The target is the tRNA-binding domain of the phenylalanine–tRNA ligase beta subunit from Pseudomonas aeruginosa.

Target sequence: AGAFSGVVVGEVLSTEQHPDADKLRVCQVSNGSETFQVVCGAPNVRAGLKIPFAMIGAELPDDFKIKKAKLRGVESFGMLCSAKELQISEENAGLLELPADAPVGQDVR

Starting antibody Fv, numbered sequentially along each chain: VH: QVQLVQSGAEVKKPGSSVKVSCKASGYTFDFNDISWVRQAPGQGLEWIGGIDPENGKTNYNAKFQGRVTITVDKSTTTAYMELSSLRSEDTAVYFCAREIHLGYRLGMDVWGQGTTVTVSS VL: DIQMTQSPSSLSASVGDRVTITCKASQSIDGDLAWYQQKPGKAPKFLIYAADNLQSGVPDRFSGSGSGTDFTLTISSLQPEDFATYFCQQAYSDLFTFGQGTKLEIK

Structure prediction before any mutation:
């Protein structure tokens, strides 16, 4: 499996339709102490979901460093991850769903 | 593995129609739009249109509006592109491509092998 | 529609050269730009997304930069397998448009 850093348990607090993209959602994501706007196109993103949240400065496998992005005019301050993006498995249909009791803010490793 | 496999080459007369198929496998078909892109000999890439397989909603390049119909069959995970009133300038390789919206990726991450359509008298 | 203009339309270079291809959008597209590589007789291959992120499996000699209207693709040390046509594409709207392509040929 690949190494990664800067990924914590996040909680999706809300989602709303991206104003300029049918397949994107504008999400509010908590890391336990702050809330971040994150743009996400995964089909399973929804309020209440616990997920791997790669914060700005995270390093994902294959030298993929997470930085602020702007996706169709909306800023994203991090990325929500699939199992494949963390190289935990080949599952890439959507976000890796963590247990409902996963402790928000803890390092996912 | 994710694959898009297209139907075979077609030779058509002007004024007729062609329907190209694009069979998707290796992923959940409803999760990604399918685009159609063509390339005339020696030329660049031209986007024709796309479809959301979940609800059948289409979006077309104005150049092709009125001559193109893009559809899906969810039960066979196949997208179709039909182009009518063919002219010689429609001679091209026609590609289907999967649009991706995961992570920071916006683009077409998987392409079919292409279908050559030749329009000649 | 957002028009994408690539420069140059063709380029001759040798193995080991550093090459740069540019792409200009007719209006700001922020960073919503993709690059594709196409070899003769093949489908395009997804190379770079969001202007500067490499698709998985793409060698690190490839890099992208730019935002707004002006973007570049750079190959730092050209390899034999890099001779291909390169296309930029705006992903800022659902009405996708491509640059006209840049053909990179062996010198």
């Amino acid at each position: 499996a690949g190494a990664f850093s800067g990924v914590v348990v996040g909680e999706v607090l809300s989602t709303e339709q991206h104003p300029d993209a049918d397949k994107l959602r504008v999400c509010q994501v908590s890391n336990g102490s702050e809330t971040f706007q994150v743009v996400c196109g995964a089909p399973n993103v929804r309020a209440g979901l616990k997920i791997p949240f790669a914060m700005i400065g995270a390093e994902l496998p294959d030298d993929f460093k997470i930085k602020k992005a702007k996706l169709r005019g909306v800023e994203s301050f991090g990325m929500l991850c699939s199992a494949k993006e963390l190289q935990i498995s080949e599952e890439n249909a959507g976000l890796l769903e963590l247990p409902a009791d996963a402790p928000v803010g803890q390092d996912v490793r | 593995q994710v694959q898009l496999v297209q139907s075979g080459a077609e030779v058509k007369k002007p004024g007729s129609s062609v329907k190209v198929s694009c069979k998707a496998s290796g992923y959940t078909f409803d999760f990604n739009d399918i685009s159609w892109v063509r390339q005339a000999p020696g030329q660049g890439l031209e986007w024709i249109g796309g479809i959301d397989p979940e609800n059948g909603k289409t979006n077309y390049n104005a150049k092709f509006q009125g001559r193109v119909t893009i559809t899906v069959d969810k039960s066979t995970t196949t997208a179709y592109m039909e182009l009518s009133s063919l002219r010689s300038e429609d001679t091209a390789v026609y590609f289907c491509a999967r649009e991706i919206h995961l992570g920071y990726r916006l683009g077409m991450d998987v392409w079919g092998q292409g279908t050559t359509v030749t329009v000649s008298s | 529609d957002i028009q994408m203009t690539q420069s140059p339309s063709s380029l001759s270079a040798s193995v080991g050269d550093r090459v740069t291809i540019t792409c200009k959008a007719s209006q700001s597209i922020d960073g919503d730009l993709a690059w594709y590589q196409q070899k003769p007789g093949k489908a395009p291959k997804f190379l770079i997304y969001a202007a500067d992120n490499l698709q998985s499996g793409v060698p690190d000699r490839f890099s992208g930069s730019g935002s707004g209207t002006d973007f570049t693709l750079t190959i730092s040390s050209l390899q034999p397998e890099d001779f291909a046509t390169y296309f930029c594409q705006q992903a800022y709207s659902d009405l996708f448009t491509f640059g006209q392509g840049t053909k990179l040929e062996i010198k």

All structures and binding outcomes here are computed, not measured.

## Round 1

What happens when the starting design, the first parent, takes VH Asp33→Ser, VH His101→Leu, VL Asp52→Ser and VL Asp94→Asn?

Result: Computed binding goes down sharply, and the complex cannot be modelled reliably. In the parent, VH Asp33, VL Asp52 and VL Asp94 form salt bridges with target Lys23, Lys67 and Arg72, respectively, while VH His101 rests against target Lys23, Leu24 and Gly41. Removing acids that face basic residues is a plausible cause, though no replacement is isolated.

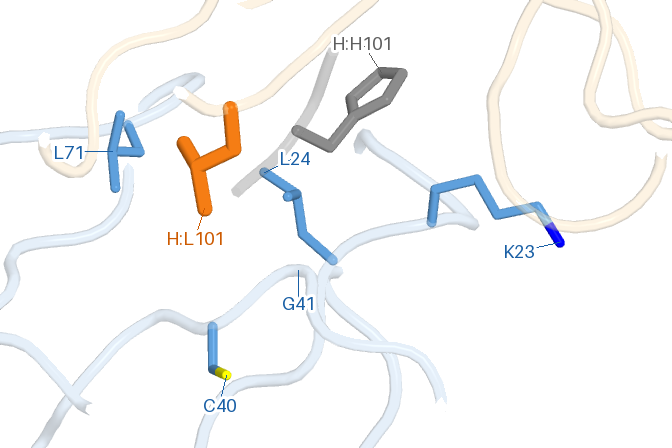
VH His101→Leu near target Lys23, Leu24 and Gly41, with the old side chain gray, the new one orange and target residues blue. The close-ups each come from a single predicted structure, whose polar contacts are dashed; the text counts only contacts that most of the models share.

## Round 2

How does VH His101→Tyr, in CDR-H3, compare with the parent?

Result: Computed binding is about the same, and the parent stays. Like histidine, tyrosine lies against target Lys23, Leu24 and Gly41 and keeps the backbone-to-backbone hydrogen bond with that glycine. Either ring appears to fit.

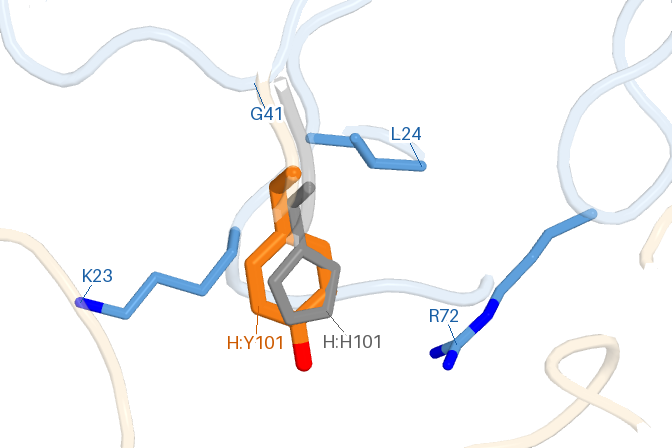
VH His101→Tyr with target Lys23, Leu24, Gly41 and Arg72.

## Round 3

What follows from VH Tyr104→Met together with VL Tyr49→Arg, VL Ser56→His and VL Tyr92→Gln?

Result: This is a far poorer predicted binder, with no dependable placement on the target. The parent's VH Tyr104 contacts target Ala69, Gly78 and Met79 and hydrogen bonds to the target backbone at Lys67 and Gly78. Methionine has neither its ring nor its hydroxyl. The VL Tyr92 ring against target Arg72 also goes, so the blame may be shared.

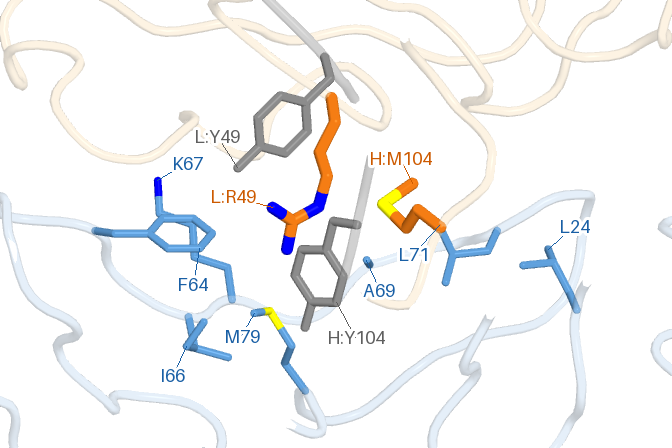
VH Tyr104→Met and VL Tyr49→Arg with target Phe64, Lys67, Ala69 and Met79.

## Round 4

What does VH Leu102→Arg do in CDR-H3?

Result: Computed binding drops steeply. The parent's leucine sits against target Ala42 and Asn92. A longer, charged side chain may be hard to accommodate in this parent, but the new model is too uncertain to show why.

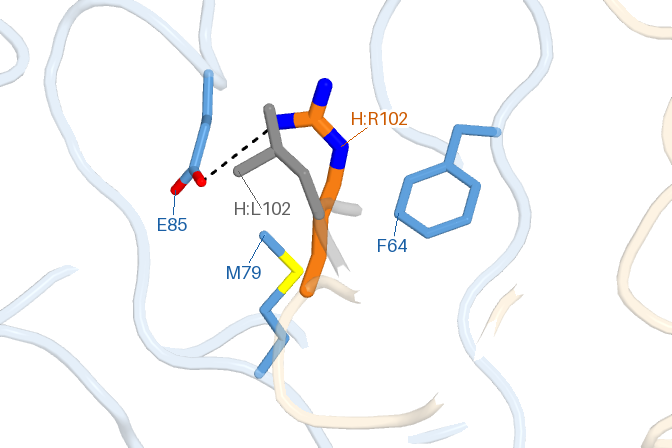
VH Leu102→Arg with target Phe64, Met79 and Glu85, the parent superimposed on the variant's pose.

## Round 5

What is the effect of VH Phe31→Tyr, in CDR-H1?

Result: Predicted binding hardly moves, and the replacement is not kept. Both rings meet target Pro43 and Ala93, which suggests that the ring supplies the contact and the hydroxyl adds little.

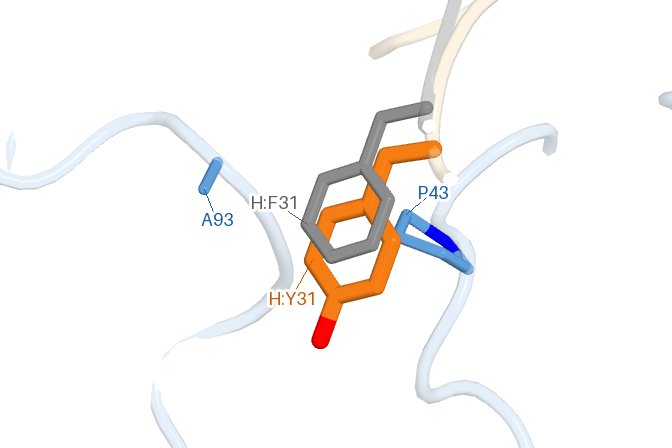
VH Phe31→Tyr beside target Pro43 and Ala93.

## Round 6

How does the parent respond to VH His101→Leu, VH Leu102→Arg, VL Ala91→Leu and VL Ser93→Gly?

Result: The variant is a much poorer predicted binder, and its binding geometry is unresolved. The VH replacements alter neighbours that contact the target loops around Lys23 and Ala42, and the VL pair lies beside target Arg72. Given round 4, VH Arg102 could account for the loss, though the others may contribute.

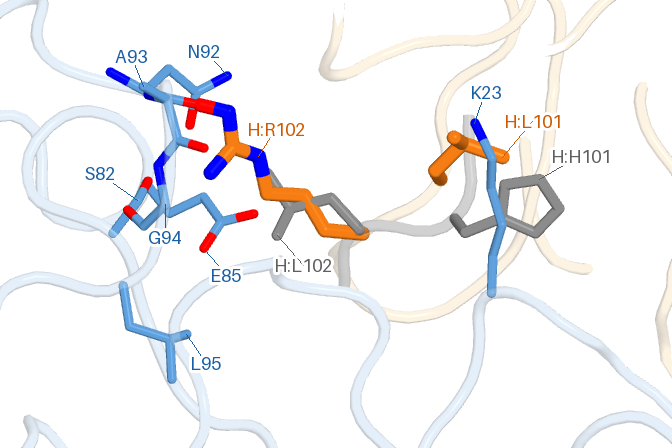
VH Leu102→Arg and VH His101→Leu with target Lys23, Glu85, Asn92 and Ala93.

## Round 7

Where does VL Ser93→Tyr, in CDR-L3, leave the design?

Result: Computed binding goes down a long way. Serine and tyrosine both only graze target Arg72. Elsewhere, VL Asp30 loses contact with target Lys70, while VH gains contacts with target Lys23 and Ala93. These small shifts do not explain so large a loss.

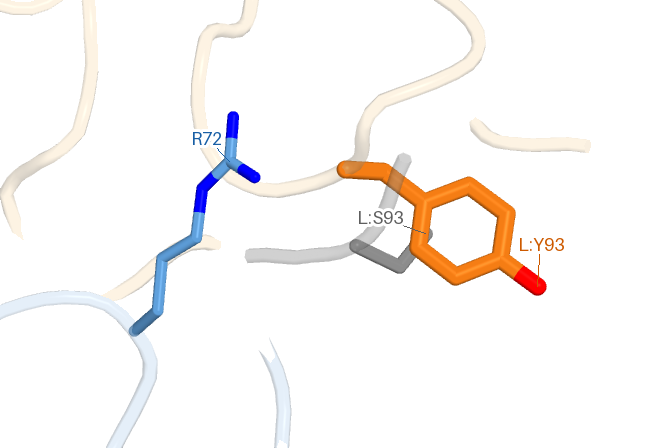
VL Ser93→Tyr beside target Arg72.

## Round 8

What comes of VH Tyr104→Glu, VH Leu106→Phe, VL Asp52→Glu and VL Phe96→Leu?

Result: The set gives a far poorer predicted binder, without a trustworthy model of the complex. VH Glu104 is a reasonable suspect, since it puts a charge where a ring covers nonpolar target Ala69 and Met79. However, the parent's contacts from VH Leu106 to target Leu24 and from VL Asp52 to target Lys67 are also at stake.

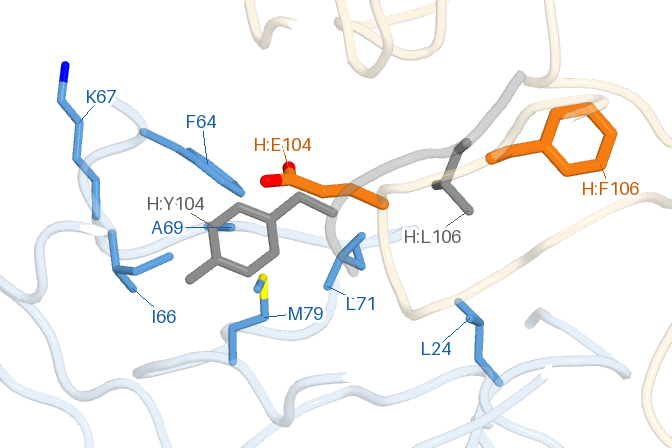
VH Tyr104→Glu and VH Leu106→Phe with target Leu24, Ala69, Leu71 and Met79.

## Round 9

How do VH His101→Leu, VH Gly103→Ile, VL Asp32→Ser and VL Ala91→Leu fare together?

Result: Computed binding falls heavily, and the new contacts cannot be assigned. In the parent, VH Gly103 lies near target Leu71, Met79 and Glu85, where a branched side chain might crowd the interface or distort CDR-H3. VL Asp32 and the VL Ala91 backbone hydrogen bond with target Arg72, so that site may suffer too.

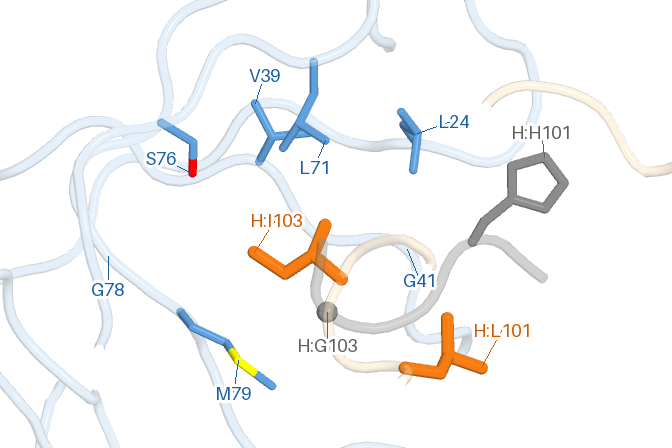
VH Gly103→Ile and VH His101→Leu with target Leu24, Gly41, Leu71 and Met79.

## Round 10

What happens with VH Phe31→Val, VH Asp52→Val, VH Leu102→Ser and VL Asp32→Ser?

Result: Predicted binding is far weaker, and no reliable arrangement emerges. Side chains shrink where VH Phe31 meets target Pro43 and VH Leu102 meets target Ala42. The acids that bond to target Lys23 and the backbone of target Arg72 also disappear. Lost packing and lost polar bonds probably add up.

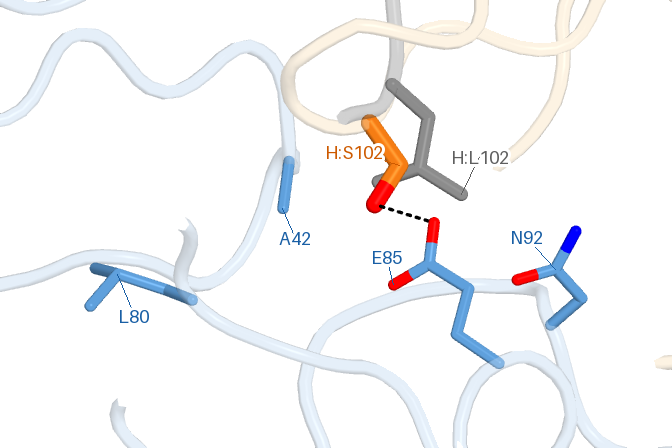
VH Leu102→Ser with target Ala42, Leu80, Glu85 and Asn92.

## Round 11

What follows from VH Asn32→Tyr, VH Leu102→Arg, VL Asp52→Glu and VL Ala91→Val?

Result: Computed binding goes up sharply, and this variant becomes the parent. VH Arg102 keeps leucine's contact with target Ala42 and hydrogen bonds to the backbone of target Asn92, which a leucine side chain cannot do. VH Tyr32 brushes target Lys23 and Asn92, where asparagine has no steady contact. VL Glu52 retains the salt bridge to target Lys67, and VL Val91 the backbone bond to target Arg72.

Elsewhere, VL Tyr49 settles against target Phe64 and VL Ser56 bonds to target Asp62, while VH Arg105 loses its salt bridge to target Glu85. Since VH Arg102 alone is harmful in round 4, its effect seems to depend on its companions. The credit belongs to the set.

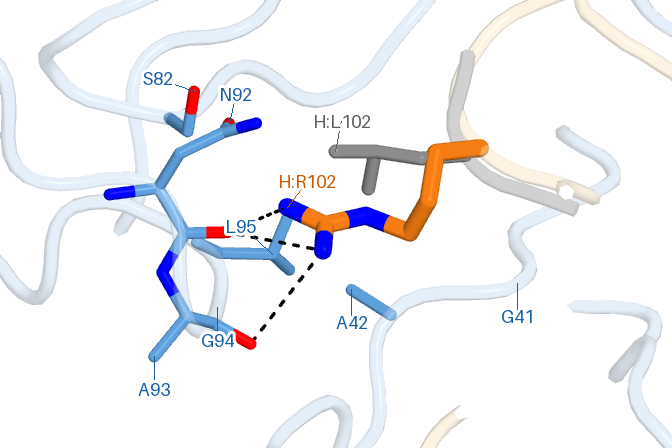
VH Leu102→Arg with target Gly41, Ala42, Asn92 and Ala93.

## Round 12

How does this parent respond to VH Leu106→Phe, VL Asp32→Asn, VL Gln55→Glu and VL Phe96→Leu?

Result: The variant is a better predicted binder, and all four replacements carry forward. VH Phe106 presses against target Leu24 and Leu71, which leucine only skims, so the ring plausibly fills this hydrophobic patch better. The hydrogen bond from VL position 32 moves along the target backbone from Arg72 to Lys70. The other two positions still make little or no contact.

VH His101 gains a hydrogen bond to target Arg72 and VH Asn55 one to target Asp22, while VH Asp33 and VH Lys57 lose their salt bridges. No single replacement can be credited.

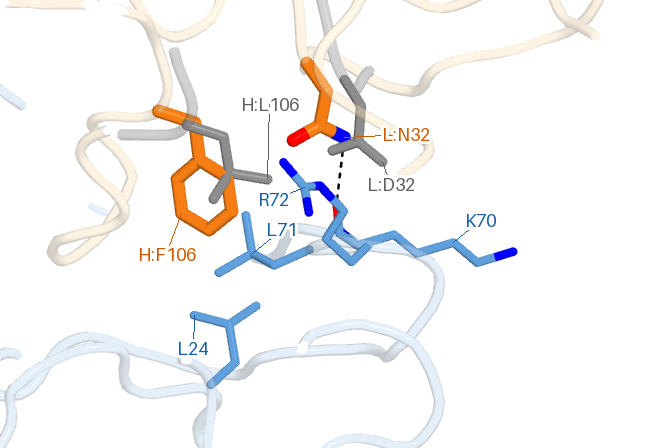
VH Leu106→Phe and VL Asp32→Asn with target Leu24, Lys70, Leu71 and Arg72.

## Round 13

What does VH Ile100→Thr do in CDR-H3?

Result: Computed binding goes down, so isoleucine stays. Neither residue steadily touches the target, yet VL Asp30 loses its bond to the backbone of target Lys70, and VL Tyr92 its contact with target Gly73. VH Lys57 regains its salt bridge to target Asp22. Isoleucine may support the loop's shape, but the contacts give no direct explanation.

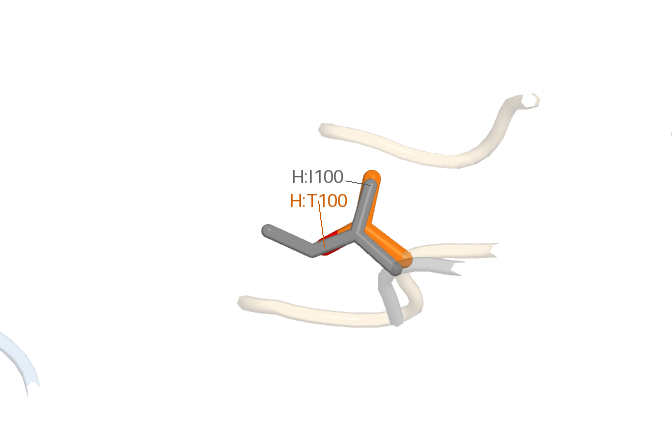
VH Ile100→Thr, with no target residue near enough to draw.

## Round 14

How does VH Asp30→Leu, in CDR-H1, compare?

Result: Computed binding is essentially unchanged, and the parent stands. This position hydrogen bonds to target Lys23 through its own backbone both before and after, which probably explains why the side chain matters little.

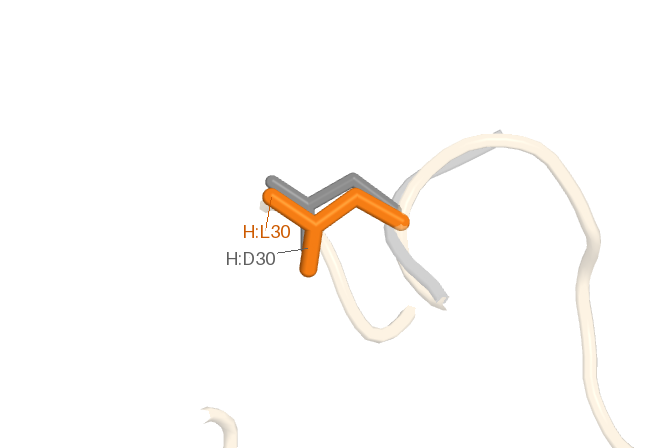
VH Asp30→Leu, with no target residue within drawing range.

## Round 15

What is the effect of VH Glu54→Lys, in CDR-H2?

Result: The variant is about as good a predicted binder as the parent and is not adopted. The salt bridge from this position to target Lys23 gives way to a glancing contact. However, VH Asp33 now pairs with that lysine, and VH Lys57 with target Asp22, so neighbouring charges appear to compensate.

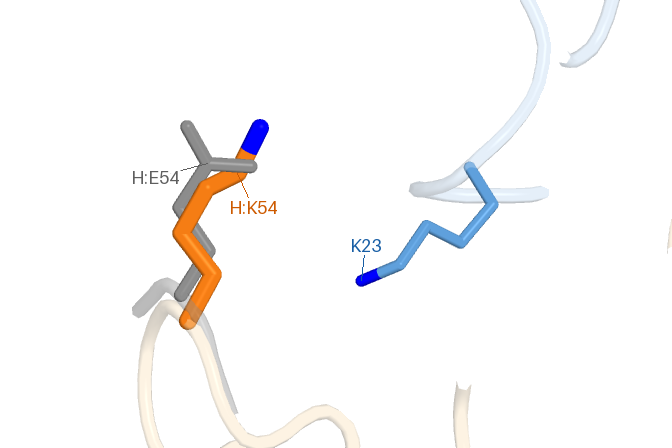
VH Glu54→Lys beside target Lys23.

## Round 16

What comes of VL Asp30→Trp, in CDR-L1?

Result: Computed binding goes up slightly, making this the parent. Aspartate contacts target Lys70 and hydrogen bonds to its backbone. Tryptophan gives up that bond but spreads across target Lys68, Ala69 and Lys70. A broad ring can lie along the hydrocarbon part of lysine, and the wider contact seems to just outweigh the lost bond.

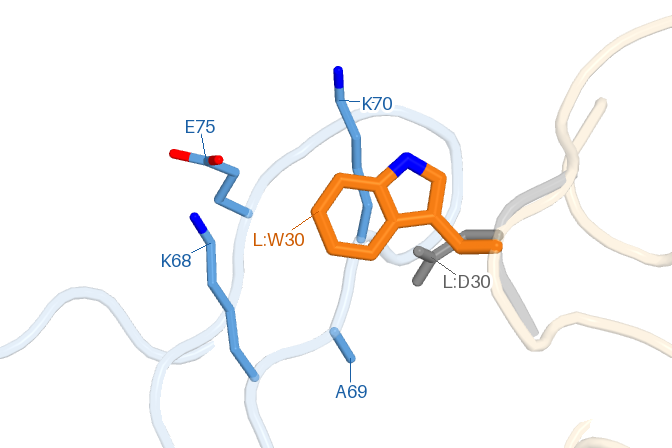
VL Asp30→Trp with target Lys68, Ala69, Lys70 and Glu75.

## Round 17

What happens with VH Glu54→Leu, VH His101→Tyr, VH Arg102→Leu and VL Val91→Ala?

Result: This is a far poorer predicted binder, and the parent is retained. VH Leu102 cannot make arginine's hydrogen bonds to the backbone of target Asn92 and Ala93. VH Tyr101 lies against target Lys23 and Leu24 without histidine's bond to target Arg72, and VL Ala91 also loses the bond to that arginine. VH Leu54 forfeits the salt bridge to target Lys23. Single replacements at VH 101 and VH 54 are neutral in earlier parents, which hints at the two reversions without isolating them.

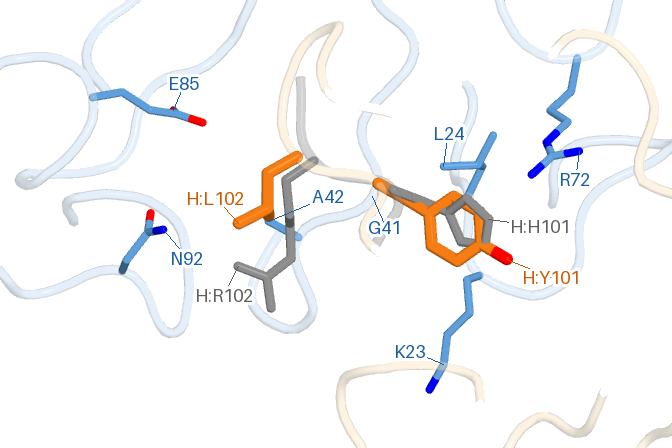
VH Arg102→Leu and VH His101→Tyr with target Lys23, Leu24, Ala42, Arg72 and Asn92.

## What the predictions favor

The best design carries the replacements of rounds 11, 12 and 16 and is a far better predicted binder than the start.

Final design: VH: QVQLVQSGAEVKKPGSSVKVSCKASGYTFDFYDISWVRQAPGQGLEWIGGIDPENGKTNYNAKFQGRVTITVDKSTTTAYMELSSLRSEDTAVYFCAREIHRGYRFGMDVWGQGTTVTVSS VL: DIQMTQSPSSLSASVGDRVTITCKASQSIWGNLAWYQQKPGKAPKFLIYAAENLESGVPDRFSGSGSGTDFTLTISSLQPEDFATYFCQQVYSDLLTFGQGTKLEIK

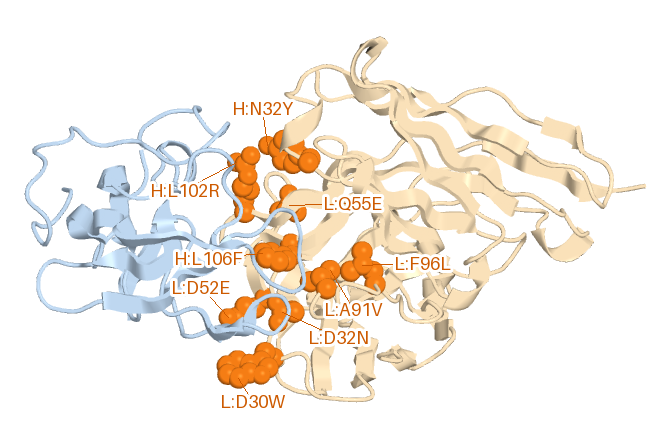
The final complex, with the target pale blue, the binder pale orange and side chains that differ from the start as orange spheres.

The predictions favor aromatic side chains over the target's nonpolar surfaces. VH Tyr104 covers target Phe64, Ile66, Ala69 and Met79 while bonding to the backbone of target Lys67. VH Phe106 meets target Leu24 and Leu71, VH Phe31 meets target Pro43, and VL Trp30 adds a little along target Lys68 to Lys70.

Around these rings, they favor acids facing lysines: VH Asp52 and the more dispensable VH Glu54 at target Lys23, and VL Glu52 at target Lys67. Hydrogen bonds complete the site, from VH His101 and the VL Val91 backbone to target Arg72, from VL Asn32 to the target backbone at Lys70, and from VH Arg102 to the target backbone at Asn92 and Ala93. VH Arg102 is favored only alongside its round 11 companions.

The predictions argue against tyrosine at VL 93 and threonine at VH 100, although both positions make little or no target contact. Less certainly, because the evidence comes from combined replacements, they disfavor stripping several interface acids at once, replacing VH Tyr104, enlarging VH Gly103, and placing leucine at VH 101 or VL 91.